Side-chain swaps in a minibinder against a winged helix-turn-helix regulator

The site on this target, a winged helix-turn-helix transcriptional regulator from Actinomycetes, poses a problem of mixed chemistry. Methionine, tryptophan and other nonpolar side chains lie among arginines and acids, so a binder must bury greasy surface without stranding the charges beside it.

The target sequence is: MALPRTYESQNCSIARSLEVVGDRWTLLVIRSAFEGVRRFDDFQDVLGVARNVLTDRLNRLCDEGIMRRVPYQVRPERHEYRLTRKGVELWPAMMTLLMWGDRHYAPEGAPGDRRPSGL

The 93-residue starting binder is: GKAISPRTKAIFESILDAIKDDPVAYAQFKLEYDDILANPGDPKGKRGAVRFIAFYFMSAKLAARMADDDDDDFDEDDLNFAETEREARELVD

In silico complex, binder last:
Amino acid sequence: MALPRTYESQNCSIARSLEVVGDRWTLLVIRSAFEGVRRFDDFQDVLGVARNVLTDRLNRLCDEGIMRRVPYQVRPERHEYRLTRKGVELWPAMMTLLMWGDRHYAPEGAPGDRRPSGL
Amino acid sequence: GKAISPRTKAIFESILDAIKDDPVAYAQFKLEYDDILANPGDPKGKRGAVRFIAFYFMSAKLAARMADDDDDDFDEDDLNFAETEREARELVD
């Protein structure tokens, strides 16, 4: 019997969560939103991710109701991406990962704050 | 590097006391508290102190916003971790 290509056979809420936020870059997009990043070009500048990848991640987050598009210009139409109520519920998980990463993976002896603005 | 001041340590202990009845939050913040005290030197000690306070402030801001029943006008502008870290930095000596 072949192993599934997705987590659909797993009876686990972590697996279901990974189907939503488990793709590469997705948690960093959410992290940037918690740092106040709103606009596509600003996400791209902070993350250094290819435009098509960022587009896919933002579309999926909007489709899942984690983020929403808010227009700020009409001609041409431009949007901000803002966290929803569902999206801000992810803060405790993001915080816990940050704490765990700081304890186990942060470089020692590095000068200053290792987290640049927006990351 | 700089050691954690007694005033900053008192702030940490006030935070731990405020969350003592939430065992999940307490366990996470207690781990951070112990790690900061074991590693007080720069940059980890100072960065850790600011982030400890900022994590609590951000979580308190989120709890207040989640109590708001108005989903149609949900506004997350005050939920900015970079700004919250700046606020926390002003408290750390």
């Amino acid at each position: 019997m072949a192993l599934p290509r997705t987590y659909e056979s797993q009876n686990c809420s972590i697996a279901r969560s990974l189907e939503v936020v488990g793709d590469r870059w997705t948690l960093l997009v959410i992290r940037s939103a918690f740092e106040g990043v709103r606009r596509f070009d600003d996400f791209q500048d902070v993350l250094g991710v290819a435009r098509n990848v960022l587009t896919d991640r933002l579309n999926r987050l909007c489709d899942e109701g984690i983020m929403r598009r808010v227009p700020y210009q009409v001609r041409p139409e431009r949007h901000e991406y803002r966290l929803t109520r569902k999206g801000v519920e992810l803060w405790p998980a993001m915080m816990t990962l940050l704490m765990w990463g700081d304890r186990h993976y942060a470089p020692e002896g590095a000068p200053g704050d290792r987290r640049p603005s927006g990351l | 590097g700089k050691a954690i001041s007694p005033r900053t340590k008192a702030i940490f202990e006030s935070i731990l006391d405020a969350i003592k009845d939430d065992p999940v939050a307490y366990a996470q913040f207690k781990l951070e508290y112990d790690d900061i005290l074991a590693n007080p030197g720069d940059p980890k000690g100072k960065r850790g102190a600011v982030r400890f306070i900022a994590f609590y402030f951000m979580s308190a801001k989120l709890a207040a916003r989640m109590a708001d029943d108005d989903d149609d006008d949900f506004d997350e502008d005050d939920l900015n971790f970079a700004e919250t870290e700046r606020e926390a930095r002003e408290l750390v000596d």

All structures and binding outcomes here are computed, and none is measured. Each mutant is made from the baseline, the best design so far, and its swaps carry forward only if it improves on that design.

1. Swapping glutamine 28 to histidine and glutamate 32 to leucine in the binder's helix 2 is predicted to weaken binding. Leu32 still packs against the target's Met99 but cannot keep glutamate's salt bridge to Arg103, while His28, like the glutamine, only grazes the surface. The lost charge pair is a plausible cause, though the swaps are not separated and other contacts also lapse.

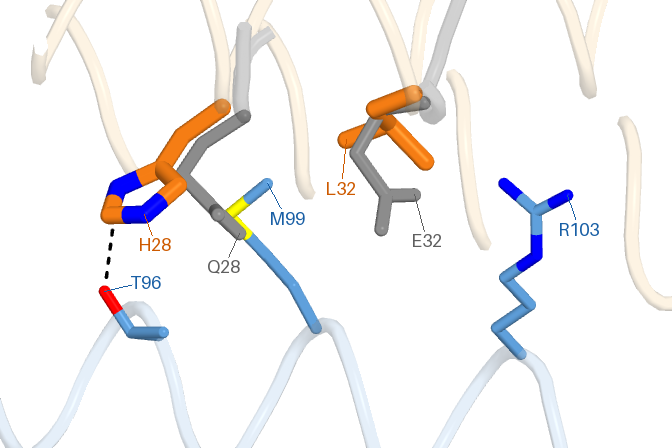
Glutamine 28 to histidine and glutamate 32 to leucine near target Thr96, Met99 and Arg103, with old side chains gray, new ones orange and target residues blue. Dashes in these pictures mark polar contacts in a single prediction; only those that persist from model to model count as bonds in the text.

2. Against the baseline, arginine 47 to tyrosine with phenylalanine 55 to tryptophan likely loses on predicted binding. In helix 3, Tyr47 trades a salt bridge with the target's Asp113 for packing on Pro116. Trp55 meets the same target residues as phenylalanine: Trp91, Met95, Leu98 and Met99. Either the missing charge or the bulkier ring could be responsible.

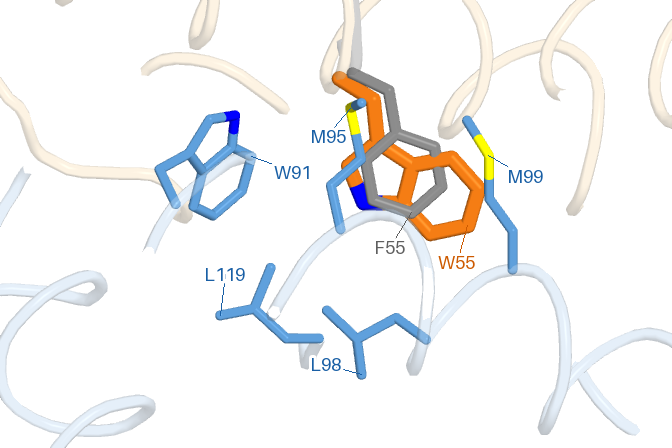
Phenylalanine 55 to tryptophan beside target Trp91, Met95, Leu98, Met99 and Leu119.

3. The phenylalanine 52 to tyrosine mutant is predicted to bind better. Phe52, in helix 3, has no steady contact, whereas tyrosine packs on the target's Met99. Aromatic rings pair well with methionine, and the hydroxyl may suit the polar surroundings of this nonpolar patch. Tyr52 enters the baseline.

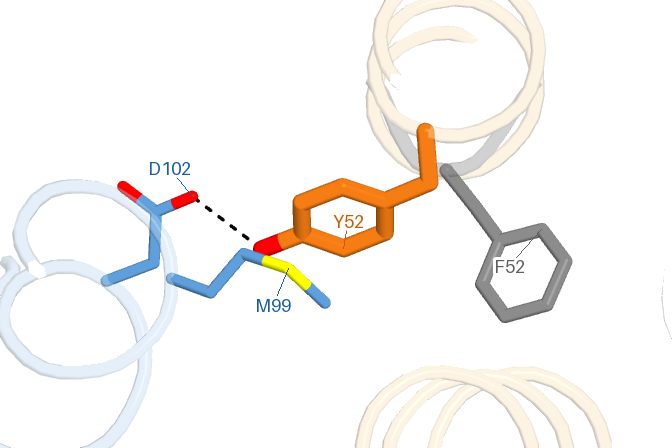
Phenylalanine 52 to tyrosine with target Met99 and Asp102.

4. In helix 2, phenylalanine 29 to asparagine greatly weakens modelled binding. The ring rests on the target's Met99, but the short polar amide finds no lasting partner. Covering this methionine with nonpolar surface therefore appears important.

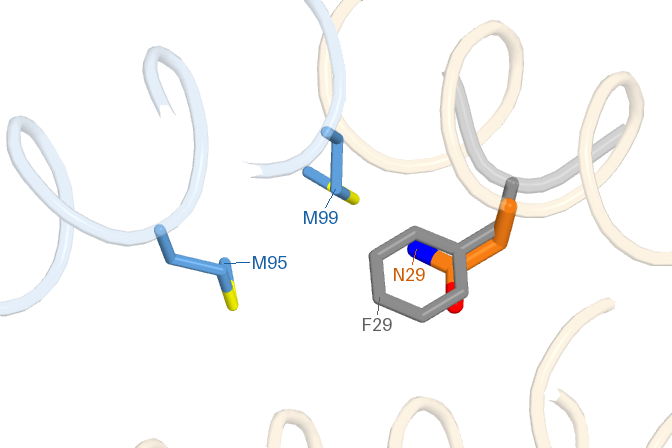
Phenylalanine 29 to asparagine near target Met95 and Met99.

5. Alanine 25 to isoleucine likely ties with the baseline on computed binding. Alanine at this helix 2 position makes no steady contact, and isoleucine only brushes the target's Met95 and Thr96, probably burying too little to matter.

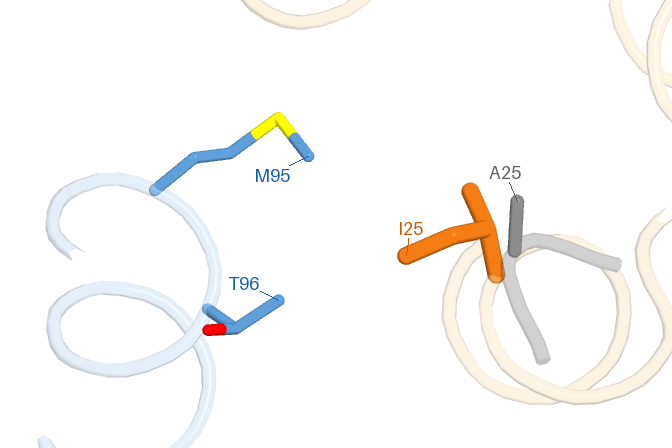
Alanine 25 to isoleucine opposite target Met95 and Thr96.

6. The glutamate 85 to arginine mutant is expected to bind about as well as the baseline. This helix 4 residue gives up a hydrogen bond to the target's Gly118 backbone and gains a salt bridge with Glu35. It also brings positive charge near the target's Arg31, so gains and costs may cancel.

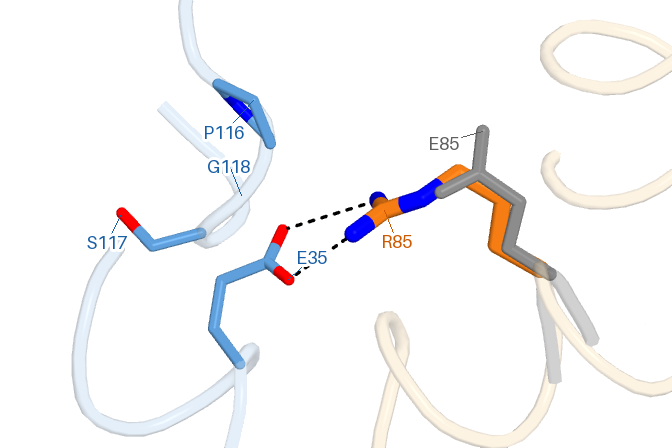
Glutamate 85 to arginine among target Glu35, Pro116, Ser117 and Gly118.

7. Swapping phenylalanine 55 to alanine and methionine 66 to isoleucine, both in helix 3, sharply weakens predicted binding. Phe55 spans the target's Trp91, Met95, Leu98, Met99 and Leu119, of which alanine reaches only Met95. Ile66 retains a backbone hydrogen bond to the target's Arg85 but loses methionine's packing on Arg85 and Glu89. Both swaps remove packing, and their shares cannot be told apart.

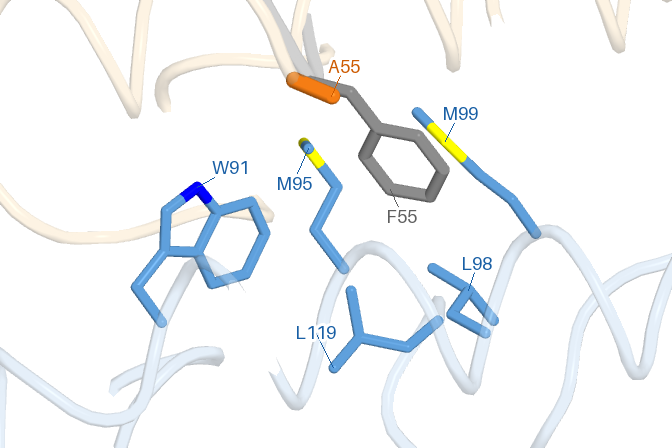
Phenylalanine 55 to alanine with target Trp91, Met95, Leu98, Met99 and Leu119.

8. Against the baseline, phenylalanine 55 to glutamine loses heavily on predicted binding. Glutamine reaches the target's Met95 and Met99 but not Trp91, Leu98 or Leu119, and places a polar amide among greasy neighbours. This single swap shows how much depends on position 55, which apparently needs a broad nonpolar face.

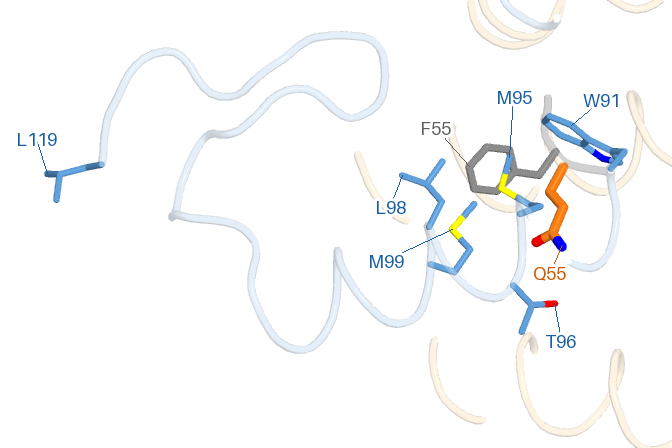
Phenylalanine 55 to glutamine amid target Trp91, Met95, Leu98 and Met99.

9. The leucine 62 to isoleucine mutant binds better in the prediction. Both isomers pack from helix 3 on the target's Val88 and Trp91. Isoleucine drops the contact with Pro92, while the binder's Met66 gains one with Val88. A subtly better fit is possible, although the contacts do not settle the reason. Ile62 joins the baseline.

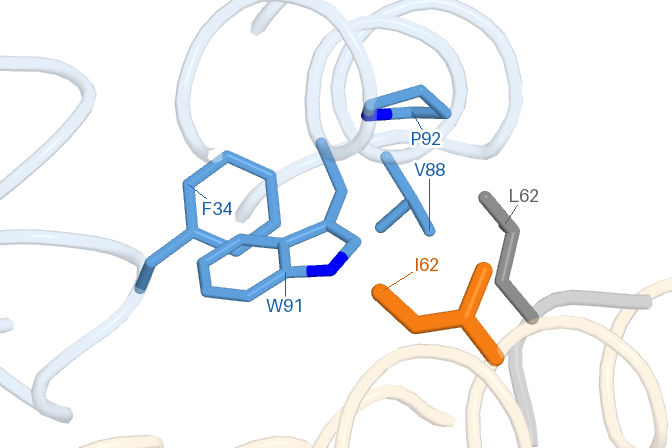
Leucine 62 to isoleucine beside target Phe34, Val88, Trp91 and Pro92.

10. In the loop before helix 4, leucine 79 to tyrosine with asparagine 80 to leucine weakens computed binding. Tyr79 keeps leucine's contact with the target's Val88, and Leu80 packs on Gly36, which asparagine only skims. However, the binder's Ile62 leaves Val88 and its Met66 stops packing on the target's Arg85, suggesting that the pair disturbs the neighbouring helix.

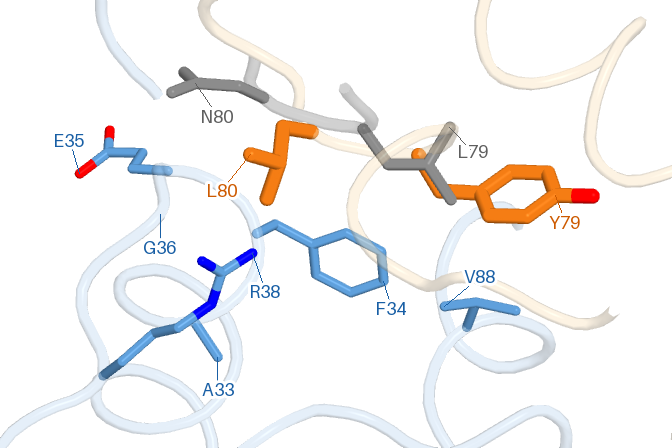
Leucine 79 to tyrosine and asparagine 80 to leucine near target Phe34, Glu35, Gly36 and Val88.

11. Phenylalanine 81 to leucine likely draws level with the baseline on predicted binding. In helix 4, leucine preserves the main-chain hydrogen bond with the target's Phe34 and the packing on Trp91, and also meets Glu35. An aromatic ring seems unnecessary for this role.

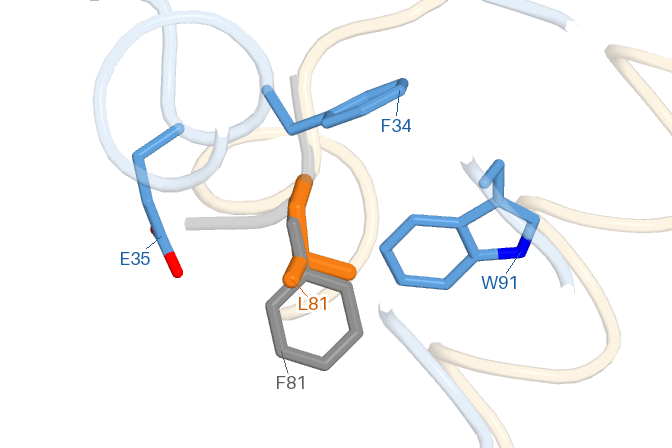
Phenylalanine 81 to leucine with target Phe34, Glu35 and Trp91.

12. The glutamate 76 to aspartate mutant is predicted to bind about equally well. In this baseline, the loop glutamate packs on the target's Arg82 and Leu83. Aspartate adds salt bridges to Arg38 and Arg82 and hydrogen bonds involving Arg38 and Leu83. These bring no net benefit, perhaps because water competes for such polar groups.

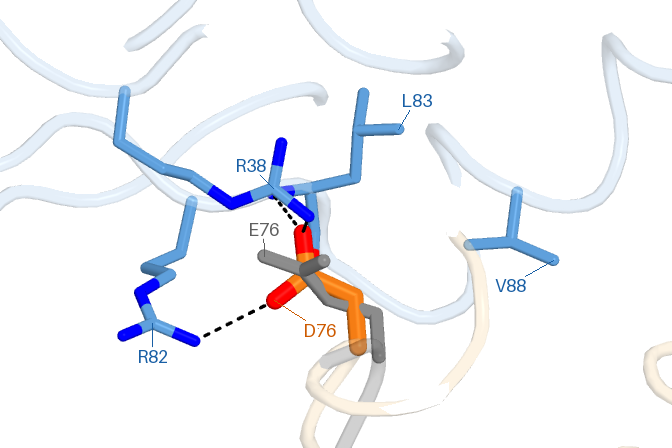
Glutamate 76 to aspartate facing target Arg38, Arg82 and Leu83.

13. In the same loop, aspartate 77 to glutamate leaves modelled binding essentially unchanged. The longer acid loses the salt bridge to the target's Arg82 and finds no steady replacement, which implies that this pairing contributes little.

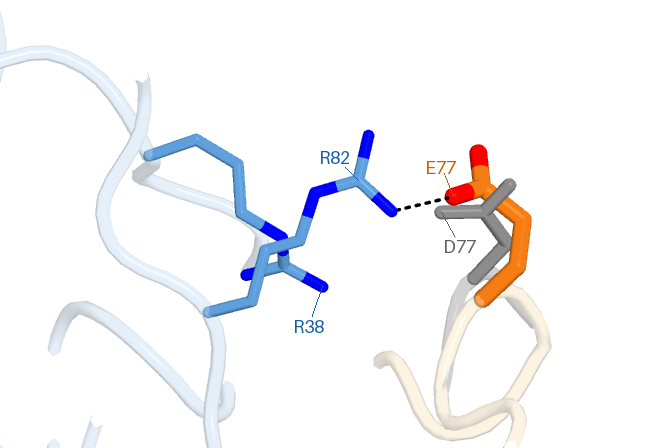
Aspartate 77 to glutamate near target Arg38 and Arg82.

14. Against the baseline, serine 59 to methionine likely loses on computed binding. The helix 3 serine hydrogen-bonds to the target's Trp91, whereas methionine packs on Trp91, Pro92 and Met95. The added nonpolar contact apparently fails to repay the lost bond, or else crowds the site.

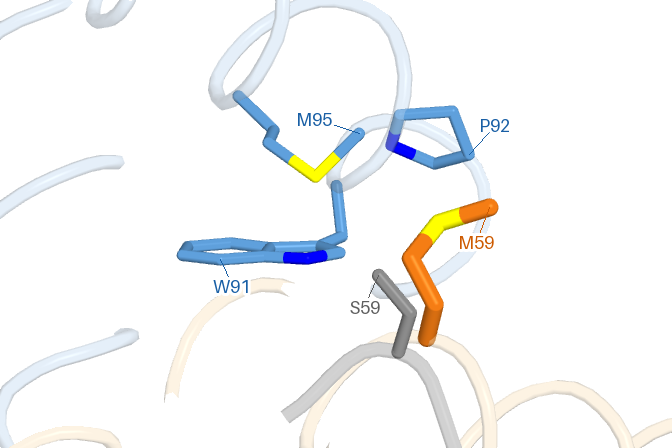
Serine 59 to methionine beside target Trp91, Pro92 and Met95.

15. The asparagine 80 to phenylalanine mutant is expected to bind much as the baseline does. Asparagine lightly touches the target's Phe34, Glu35 and Gly36, while the ring lies on Gly36 and Arg38. This loop surface probably offers little nonpolar area to reward it.

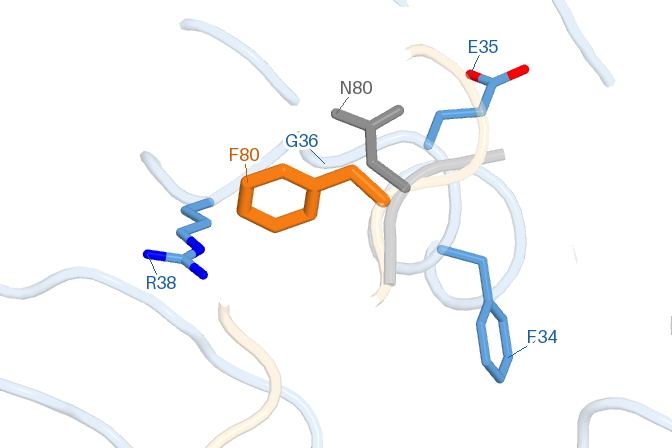
Asparagine 80 to phenylalanine with target Phe34, Glu35, Gly36 and Arg38.

16. Swapping glycine 48 to serine and phenylalanine 57 to leucine in helix 3 strengthens predicted binding. Neither position steadily touches the target before or after, so the contacts offer no explanation. Replacing a flexible glycine or repacking the binder might steady the helix, but neither swap can be credited alone. Both pass into the baseline.

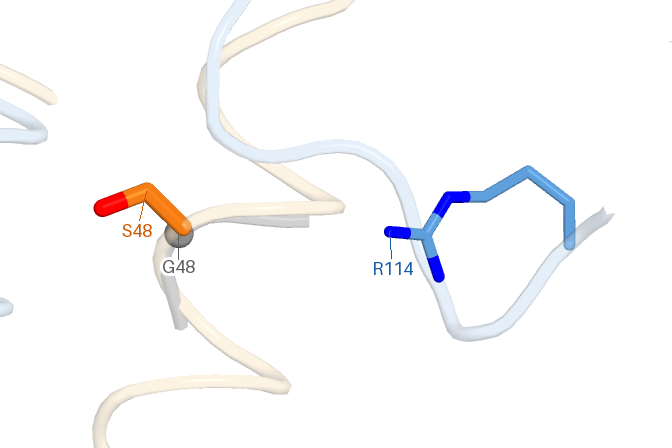
Glycine 48 to serine near target Arg114.

17. Serine 59 to asparagine with isoleucine 62 to phenylalanine likely ties on predicted binding. Asn59 retains the hydrogen bond to the target's Trp91, which methionine could not, and adds packing on Met95. Phe62 extends beyond Val88 and Trp91 to Glu89 and Pro92, but the binder's Met58 loses the target's Phe34, possibly offsetting any gain. The baseline stands.

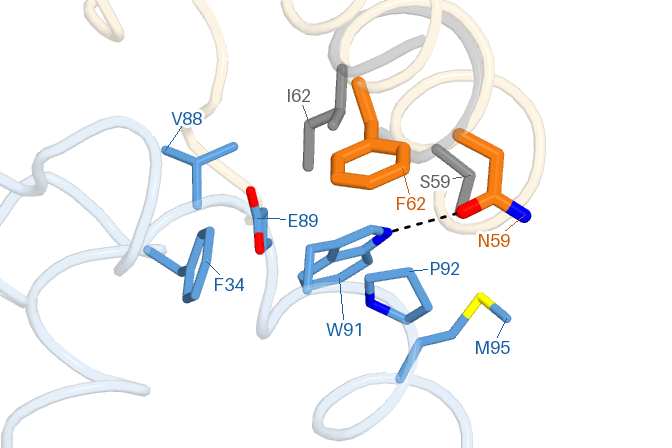
Serine 59 to asparagine and isoleucine 62 to phenylalanine among target Val88, Glu89, Trp91, Pro92 and Met95.

The best design is thus mutant 16, which carries Ser48, Tyr52, Leu57 and Ile62. It is predicted to bind far better than the starting design, with a confidently modelled interface.

Its sequence is: GKAISPRTKAIFESILDAIKDDPVAYAQFKLEYDDILANPGDPKGKRSAVRYIAFYLMSAKIAARMADDDDDDFDEDDLNFAETEREARELVD

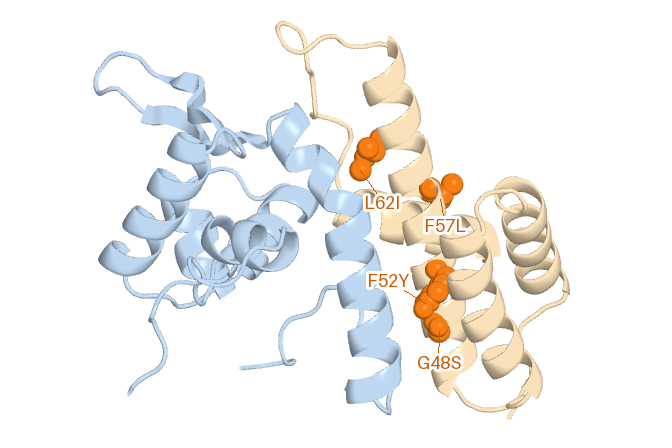
The final complex, with the target pale blue, the binder pale orange and side chains that differ from the start as orange spheres.

The predictions favor, above all, nonpolar cover for the target helix that bears Trp91, Met95, Leu98 and Met99. On the binder, this means phenylalanine at 55, phenylalanine at 29 and tyrosine at 52 against Met99, and isoleucine at 62 against Val88 and Trp91. Position 59 appears to suit a small polar side chain that hydrogen-bonds to Trp91, while 81 accepts leucine or phenylalanine. Serine 48 and leucine 57 are favored as a pair, despite making no steady contact.

Around this core, the predictions support retaining the binder's Glu32, opposite the target's Arg103, along with its Arg47, Met66 and Leu79, although each is changed only alongside another swap. Binder positions 25, 76, 77, 80 and 85 tolerate the single swaps tried, without gain. What the predictions disfavor is a small or polar replacement for the rings at 29 and 55, and methionine in place of the hydrogen-bonding residue at 59.